Designing a nanobody against a bacterial MerR family transcriptional regulator

The target was a bacterial MerR family transcriptional regulator, or possibly one domain of it: MAYYSIGDVAERCGINPVTLRAWQRRYGLLKPQRSEGGHRLFDEEDIQRIEEIKRWISNGVPVGKVKSITGNHQPGYGR

The starting nanobody, numbered sequentially along its chain, was: QVQLVETGGGLVQAGGSLRLSCATSGFTFRFEILGWYRQAPGKERELVASIDSSGSTDYADSVKGRFTISRDNAKNTISLEMNSLKPDDTAVYYCNIGDGEEPDVENWGQGTQVTVSS

The predicted pose of the binder on its target:
């Protein structure tokens, strides 16, 4: 299973790491795992989740409403 | 590559108004949370206001009701309308990606000076 740092994810997804952290902290949209050092570790499902969030925002959904549409207990994006 | 350019500062008398503007480039603006910060001489930089991708805002208690942050996704800009200015609002004002907890420390612009005289 491959894990990516927040910096790798930010570069891949085109979202600043600060905003990714706010998506988790402020809006509850992400649940990455944590290393023993406390650093966020993202897997491919997390990356797919980020791309889904981008699609909702692009379609005019307020970022604060995305959680209520998708729920944080739906870990797989069609899996 | 991220660039943030603050304009609109100046000298204004207490009770007056100013509007700051932040031109941005080098990132996909519509997804990002952005904020205005300020730093008075000898003090730490502090968040003044933030605005998320949907336009939802948050304000420091010291400016609530007097300042209004806004964003323009077509121009990739954020603005800060400052009313009822006080001498304590004197500072260099900066915009940056973030909501105050973890600002992007690598991308600070030069800022714009706001000086409020009595």
């Amino acid at each position: 299973m491959a894990y990516y740092s927040i910096g790798d994810v930010a570069e891949r997804c085109g979202i600043n790491p600060v905003t990714l952290r706010a998506w988790q902290r402020r809006y509850g949209l992400l649940k990455p795992q944590r290393s023993e050092g406390g650093h966020r570790l993202f897997d491919e499902e997390d990356i797919q989740r980020i791309e889904e969030i981008k699609r909702w925002i692009s379609n005019g959904v307020p970022v604060g409403k995305v959680k209520s549409i998708t729920g944080n207990h739906q870990p797989g994006y069609g899996r | 590559q991220v660039q943030l350019v603050e304009t609109g500062g100046g000298l204004v008398q207490a009770g007056g108004s100013l509007r700051l503007s932040c031109a941005t480039s080098g990132f996909t603006f519509r997804f990002e949370i952005l904020g205005w910060y300020r730093q008075a001489p000898g003090k730490e930089r502090e968040l003044v206001a933030s605005i998320d991708s949907s336009g939802s805002t948050d304000y420091a208690d010291s400016v609530k009701g007097r300042f209004t942050i806004s964003r323009d996704n077509a121009k990739n800009t954020i603005s800060l309308e400052m009313n009822s200015l006080k001498p304590d609002d004197t500072a260099v004002y900066y915009c940056n990606i973030g909501d105050g907890e973890e600002p992007d420390v690598e991308n600070w612009g030069q800022g714009t000076q706001v000086t409020v005289s009595s």

Every structure and every effect on binding described here was predicted by computer, and none was measured.

The first variant, S53I+D99E, sent computed binding sharply down. In the starting nanobody, Asp99 of CDR3 formed salt bridges with the target's Arg25 and Arg26, while Ser53 of CDR2 only grazed target Ile57 and Val63. The variant could not be placed reliably on the target. Glutamate keeps the charge but reaches one carbon farther, and isoleucine is bulkier than serine, so either could have spoiled the fit.

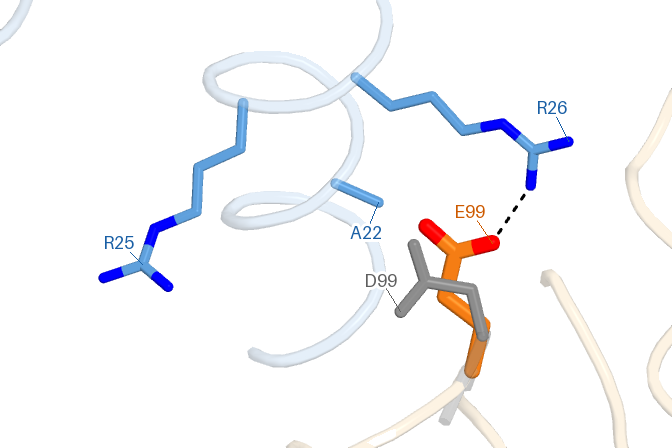
D99E beside target Ala22, Arg25 and Arg26, with the old side chain gray, the new one orange and the target's residues blue. In every panel, a dashed line is a polar contact in that particular model; the description keeps to bonds found in a majority of the models.

With S54G+D104E, computed binding went down. The binder's Ser54 had rested against target Pro62, and glycine, with no side chain, kept only a faint touch. In CDR3, Glu104 traded the aspartate's hydrogen bond to target Asn16 for a salt bridge with Arg21. Neither that bridge nor new packing between binder Ile33 and target Arg26 was enough to compensate, and the starting design remained the current lead.

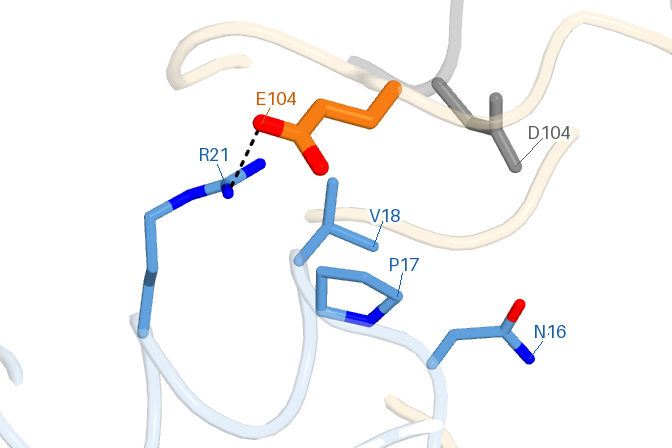
D104E with target Asn16, Pro17, Val18 and Arg21.

F31N+S54A brought a large drop in computed binding and left no dependable model of the complex. Phe31, in the binder's CDR1, had lain against target Ile15, Lys54 and Ile57. Two isoleucines and the carbon chain of a lysine make a greasy surface, which a small, polar asparagine probably covers poorly. Alanine also took the hydroxyl from binder position 54, so the blame could not be assigned.

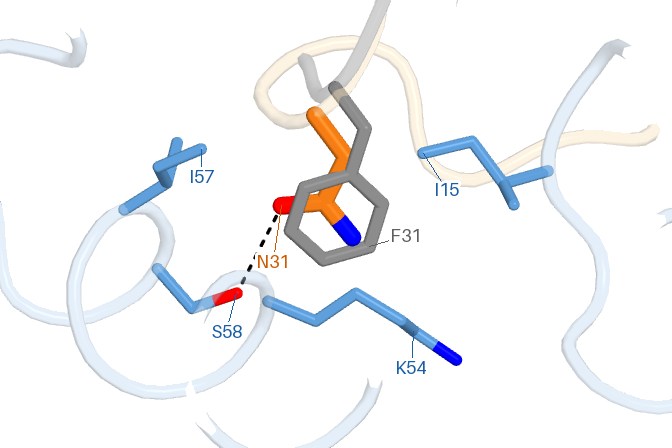
F31N among target Ile15, Lys54, Ile57 and Ser58.

Computed binding also fell steeply for D52T+E102Q. The binder's Asp52 had hydrogen-bonded to target Tyr27 and nestled against that ring and Val63, and its Glu102 had formed a salt bridge with target Arg21. Both mutations removed a negative charge from a binder facing an arginine-rich surface. That may have been the problem, though the variant's position was too uncertain to show new contacts.

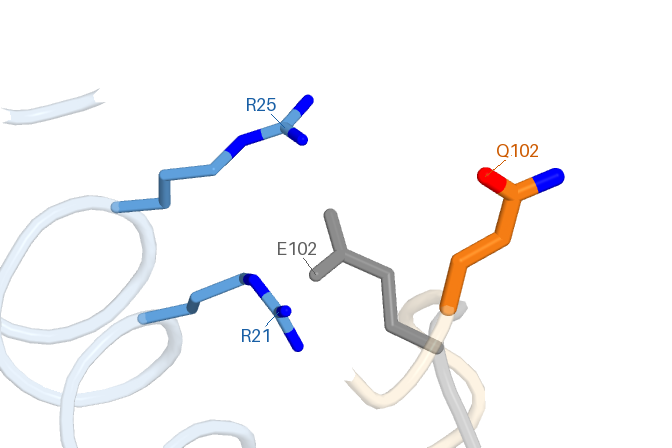
E102Q near target Arg21 and Arg25.

T28D+E102D raised computed binding and became the current lead. The shorter Asp102 kept the salt bridge to target Arg21 and also settled against Val18, as did the binder's Val105. Asp28 in CDR1 made no lasting contact, where threonine had brushed target Gly14. Meanwhile binder Arg30 loosened from target Ser58, and binder Asp104 lost its hydrogen bond to Asn16. A closer fit around Val18 could explain the gain, as could the extra negative charge.

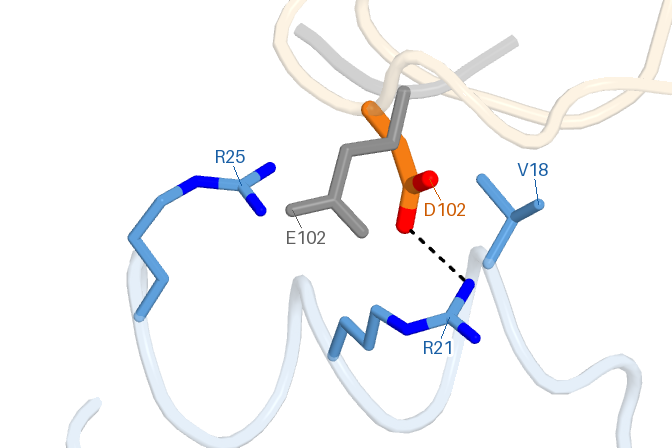
E102D with target Val18, Arg21 and Arg25.

On that new background, I97S+D104Y drove computed binding far down, with no trustworthy placement on the target. Ile97 in CDR3 had leaned on target Asn16, while Asp104 was by then only skimming Val18 and Arg21. Serine offers much less surface for packing, and tyrosine put a large ring where a small acid had been. Either might have unsettled the loop.

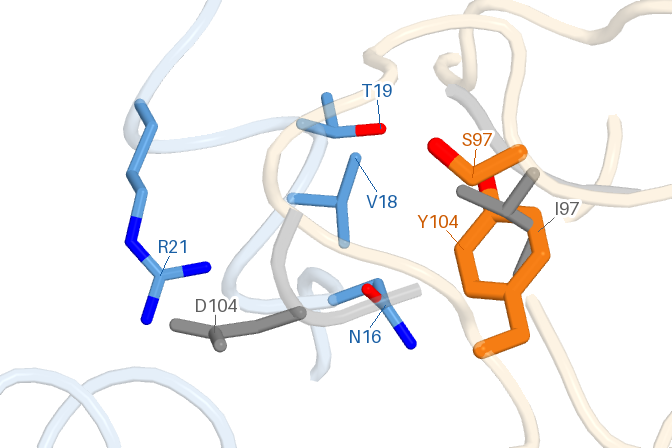
I97S+D104Y laid onto the earlier design's pose, with target Asn16, Val18, Thr19 and Arg21.

R30I+D102E left computed binding about where it was, and the current lead was kept. Binder Ile30 made the same glancing contact with target Ile57 and Ser58 as arginine had. Glu102 gave up the packing against target Val18 but held the Arg21 salt bridge and added a backbone hydrogen bond to that residue. Unless the two mutations offset each other, either acid could serve at 102, which cautioned against crediting the earlier gain to Asp102 alone.

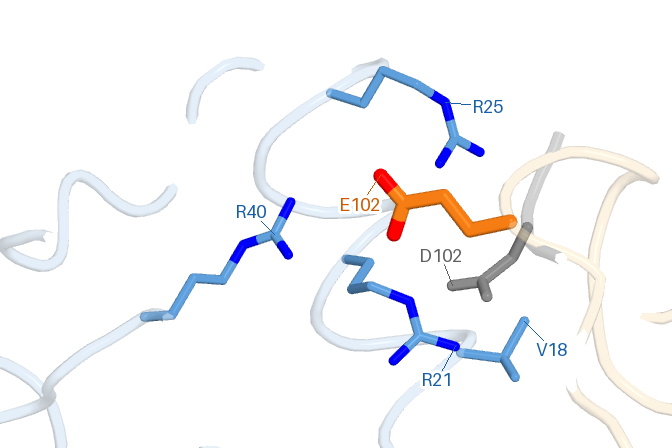
D102E with target Val18, Arg21, Arg25 and Arg40.

For S54R+D104F, computed binding went down a long way. Binder Arg54 reached target Gly60 as well as Pro62, but nearby Asp52 lost its packing against target Tyr27 and Val63. Phe104 made only marginal contact with target Arg21. The long arginine may have pushed CDR2 out of place, and both mutations made the binder less negative, which would be expected to weaken attraction to this basic surface.

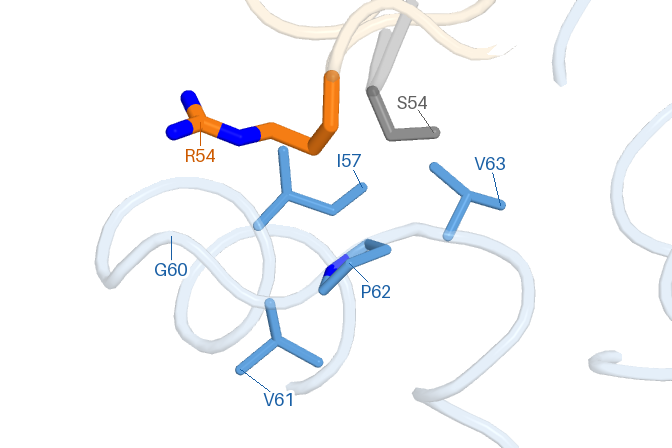
S54R beside target Ile57, Gly60, Val61, Pro62 and Val63.

Computed binding went up with I33L+P103T+V105E, and all three mutations were carried forward. Leu33 in CDR1 kept the backbone hydrogen bond to target Thr19 and added packing against Arg26, perhaps because leucine branches farther from the backbone. In CDR3, Thr103 just reached target Val18, while Glu105 gave up valine's contact there but added negative charge. The binder's Glu32 drew closer to target Thr19, and its Asp104 regained the hydrogen bond to Asn16. These gains came despite lost packing between binder Asp52 and target Tyr27, and between binder Asp102 and target Arg21.

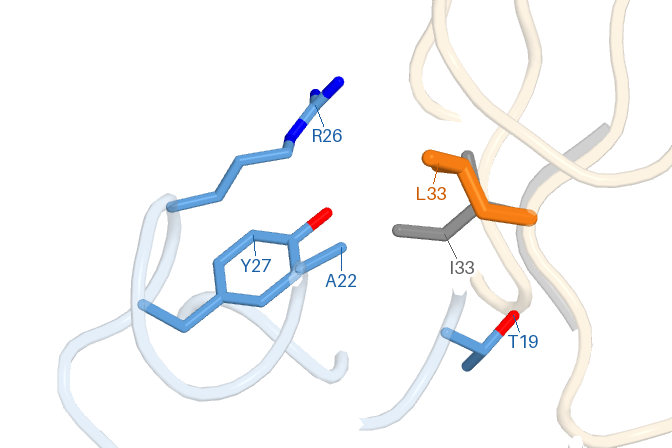
I33L with target Thr19, Ala22, Arg26 and Tyr27.

F31Y+D99Y+D102N lowered computed binding greatly. Binder Tyr31 kept the phenylalanine's contacts and even added a hydrogen bond to target Ser58. However, Tyr99 lay against target Ala22 and Arg26 without the salt bridges to Arg25 and Arg26, and Asn102 lost the bridge to Arg21. Binder Asp58 also parted from Arg26, and binder Leu33 lost both its Arg26 contact and its hydrogen bond to Thr19. Stripping the charge partners from these arginines seemed the likeliest cause.

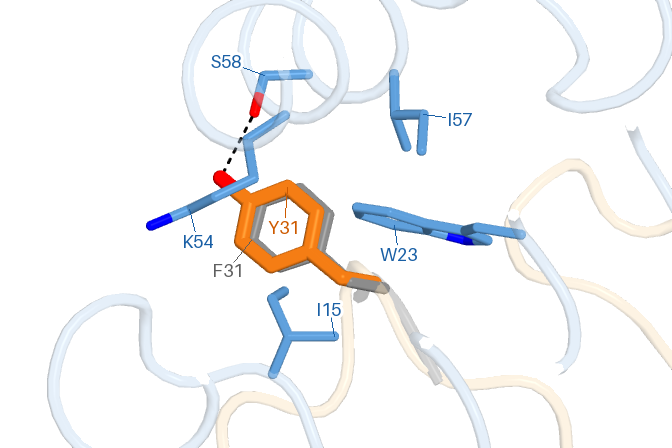
F31Y among target Ile15, Trp23, Lys54, Ile57 and Ser58.

L34F+E101F moved computed binding up and took over as the current lead. In the preceding lead, binder Glu101 had lain along target Arg25 without a salt bridge, so there was no ion pair to lose. Phe101 kept that contact, and an aromatic ring is well suited to arginine's flat, charged end. Binder position 34 had no stable target contact before or after, but neighboring Leu33 now pressed against target Thr19 and Ala22 while losing its backbone hydrogen bond. The ring at 101, an indirect shift in CDR1, or both may have helped.

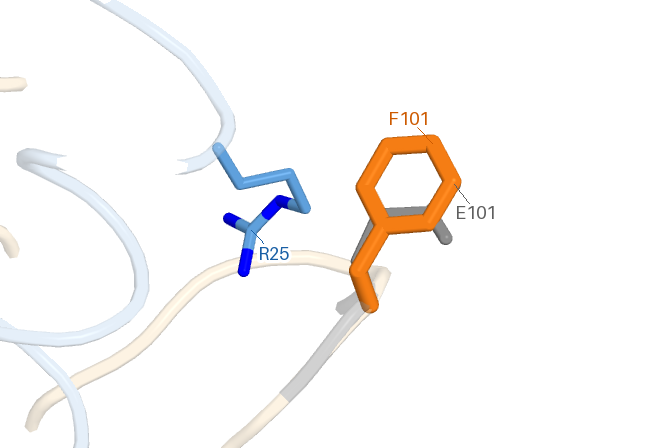
E101F beside target Arg25.

E32Q+D104Q, which turned two acids into amides, took computed binding a long way down. Binder Gln32 still hydrogen-bonded to target Thr19 and the backbone of Asn16, but no longer fitted snugly against them. Gln104 lost the hydrogen bond to Asn16 and only skirted that residue, Pro17 and Val18. Keeping some hydrogen bonds was apparently insufficient when charge and close packing were lost.

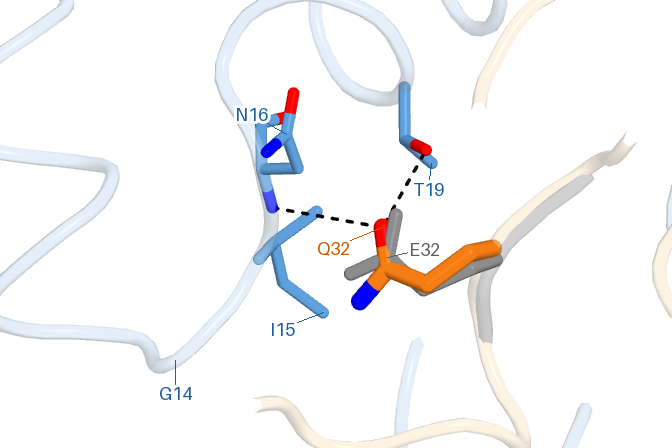
E32Q with target Gly14, Ile15, Asn16 and Thr19.

A steep fall in computed binding followed F31H+T103W, and no convincing complex emerged. Histidine kept a ring at binder position 31, but a smaller, more polar one, probably a poorer match for target Ile15 and Ile57. Tryptophan brought considerable bulk to a CDR3 position that had scarcely reached target Val18, and might have disturbed the loop on its own.

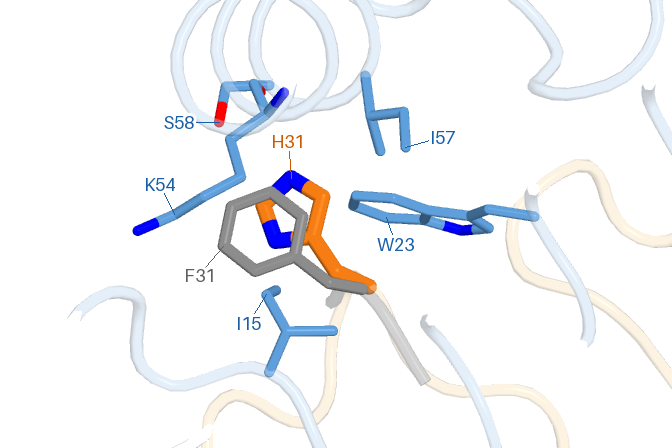
F31H laid onto the earlier design's pose, with target Ile15, Trp23, Lys54, Ile57 and Ser58.

With L33N+I97W, computed binding dropped heavily. Binder Asn33 recovered the backbone hydrogen bond to target Thr19 but lost leucine's packing against Thr19, Ala22 and Arg26. Trp97 met the same target residues as isoleucine had, Asn16 and Val18, so its bulk brought no new partners. This suggested that a hydrophobic side chain at 33 mattered more than the hydrogen bond, although crowding by the tryptophan could not be excluded.

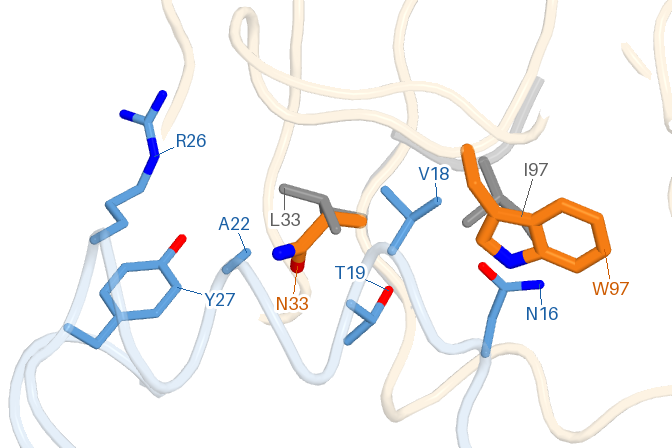
L33N+I97W with target Asn16, Val18, Thr19, Ala22, Arg26 and Tyr27.

E32Y+L33V+D52V pushed computed binding far down and gave no reliable binding position. In the current lead, binder Glu32 hydrogen-bonded to target Asn16 and Thr19, and binder Asp52 to target Tyr27. Tyrosine has a very different shape from glutamate, and valine's side chain cannot form hydrogen bonds. Shortening Leu33 could also have left a gap near target Ala22, so there were three plausible causes.

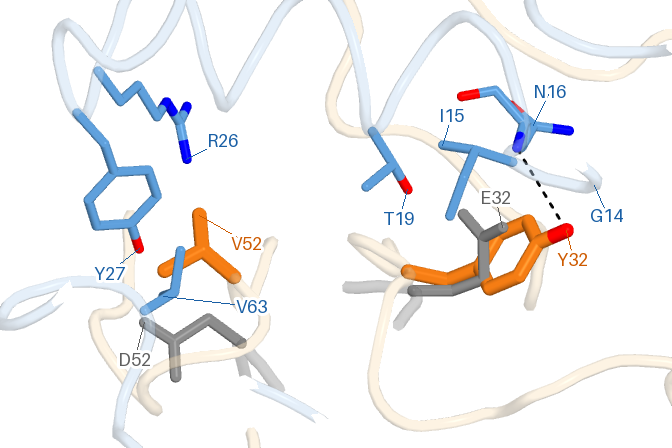
E32Y+D52V with target Gly14, Ile15, Asn16, Thr19, Arg26, Tyr27 and Val63.

Computed binding was much lower for I97T+F101L+D102E. The binder's Thr97 had only a slight hold on target Asn16 and Val18, and its Leu101 little contact with Arg25. Glu102 switched its salt bridge from target Arg21 to Arg25, while binder Asp99 lost its own bridge to Arg25 and Asp104 its hydrogen bond to Asn16. Binder Leu33 shifted from target Arg26 to Tyr27. Since glutamate at 102 had been tolerated earlier, the thinner packing at 97 and 101 may have let CDR3 rearrange.

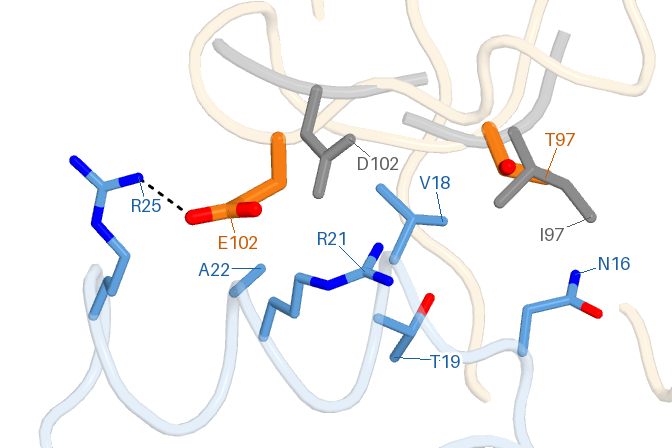
D102E+I97T with target Asn16, Val18, Thr19, Arg21, Ala22 and Arg25.

F31Y+S54R sent computed binding steeply down, and the complex could not be modelled with confidence. The mutations replaced the binder's Phe31, against target Ile15, Lys54 and Ile57, and its Ser54, beside target Pro62. Each had been accommodated in an earlier model, though both times in variants that fared badly. Those contacts did not explain why the pair together lost its position.

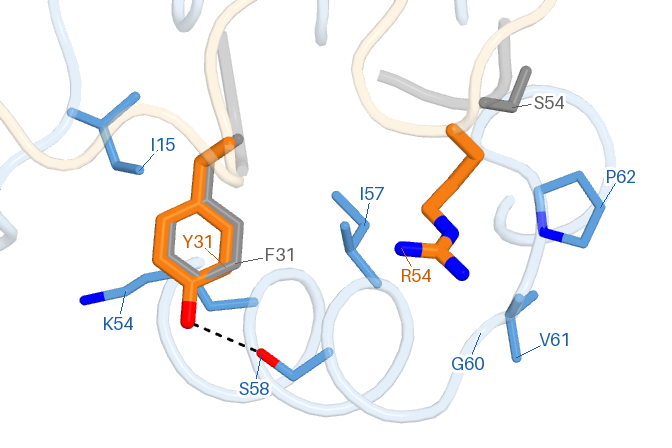
F31Y+S54R with target Ile15, Lys54, Ile57, Ser58, Gly60, Val61 and Pro62.

F31L+F101L+D102E produced a large fall in computed binding. Binder Leu31 still met target Lys54 and Ile57 but lost Ile15. Leu101 again made little contact with target Arg25, and Glu102 again moved its salt bridge there from Arg21. Binder Arg30 lost a hydrogen bond to target Ser58, and binder Leu33 came away from Arg26. Leucine preserved the hydrophobic character at 31 and 101, but apparently not the reach and flat face of phenylalanine.

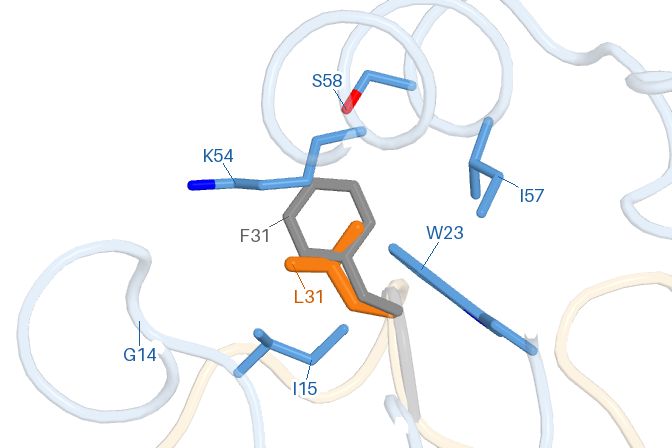
F31L among target Gly14, Ile15, Trp23, Lys54, Ile57 and Ser58.

The best design overall was therefore the lead established by L34F+E101F, carrying T28D+I33L+L34F+E101F+E102D+P103T+V105E. Its computed binding was far above that of the starting nanobody, and its interface was predicted with confidence.

Its sequence was: QVQLVETGGGLVQAGGSLRLSCATSGFDFRFELFGWYRQAPGKERELVASIDSSGSTDYADSVKGRFTISRDNAKNTISLEMNSLKPDDTAVYYCNIGDGFDTDEENWGQGTQVTVSS

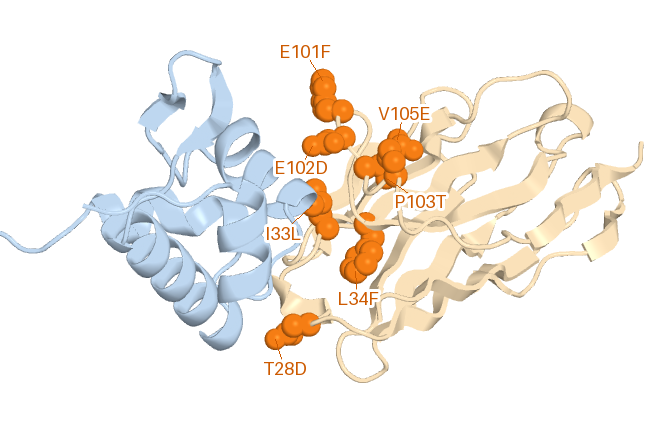
The whole final complex, with the target pale blue, the binder pale orange and the side chains that differ from the start shown as orange spheres.

Because mutations always came in groups, the preferences at single positions remained inferences. The predictions favored a binder that met the target's arginines with acids: Asp99 for Arg25 and Arg26, Asp58 for Arg26, and Asp102 for Arg21, where glutamate was tolerated in one background. They also favored keeping the binder's hydrogen-bonding acids, with Glu32 at target Asn16 and Thr19, Asp52 at Tyr27, and Asp104 at Asn16.

For packing, the predictions favored binder Phe31 against target Ile15, Lys54 and Ile57, Leu33 against Thr19, Ala22 and Arg26, Ile97 against Asn16 and Val18, and Phe101 along Arg25, with a small serine at 54 beside Pro62. They disfavored variants that replaced Phe31, put polar or oversized side chains at 97, or placed arginine at 54 or rings at 104. They also disfavored removing acids that held salt bridges or hydrogen bonds. The one acid replaced in a variant with higher computed binding and not by another acid, Glu101, held neither at the time.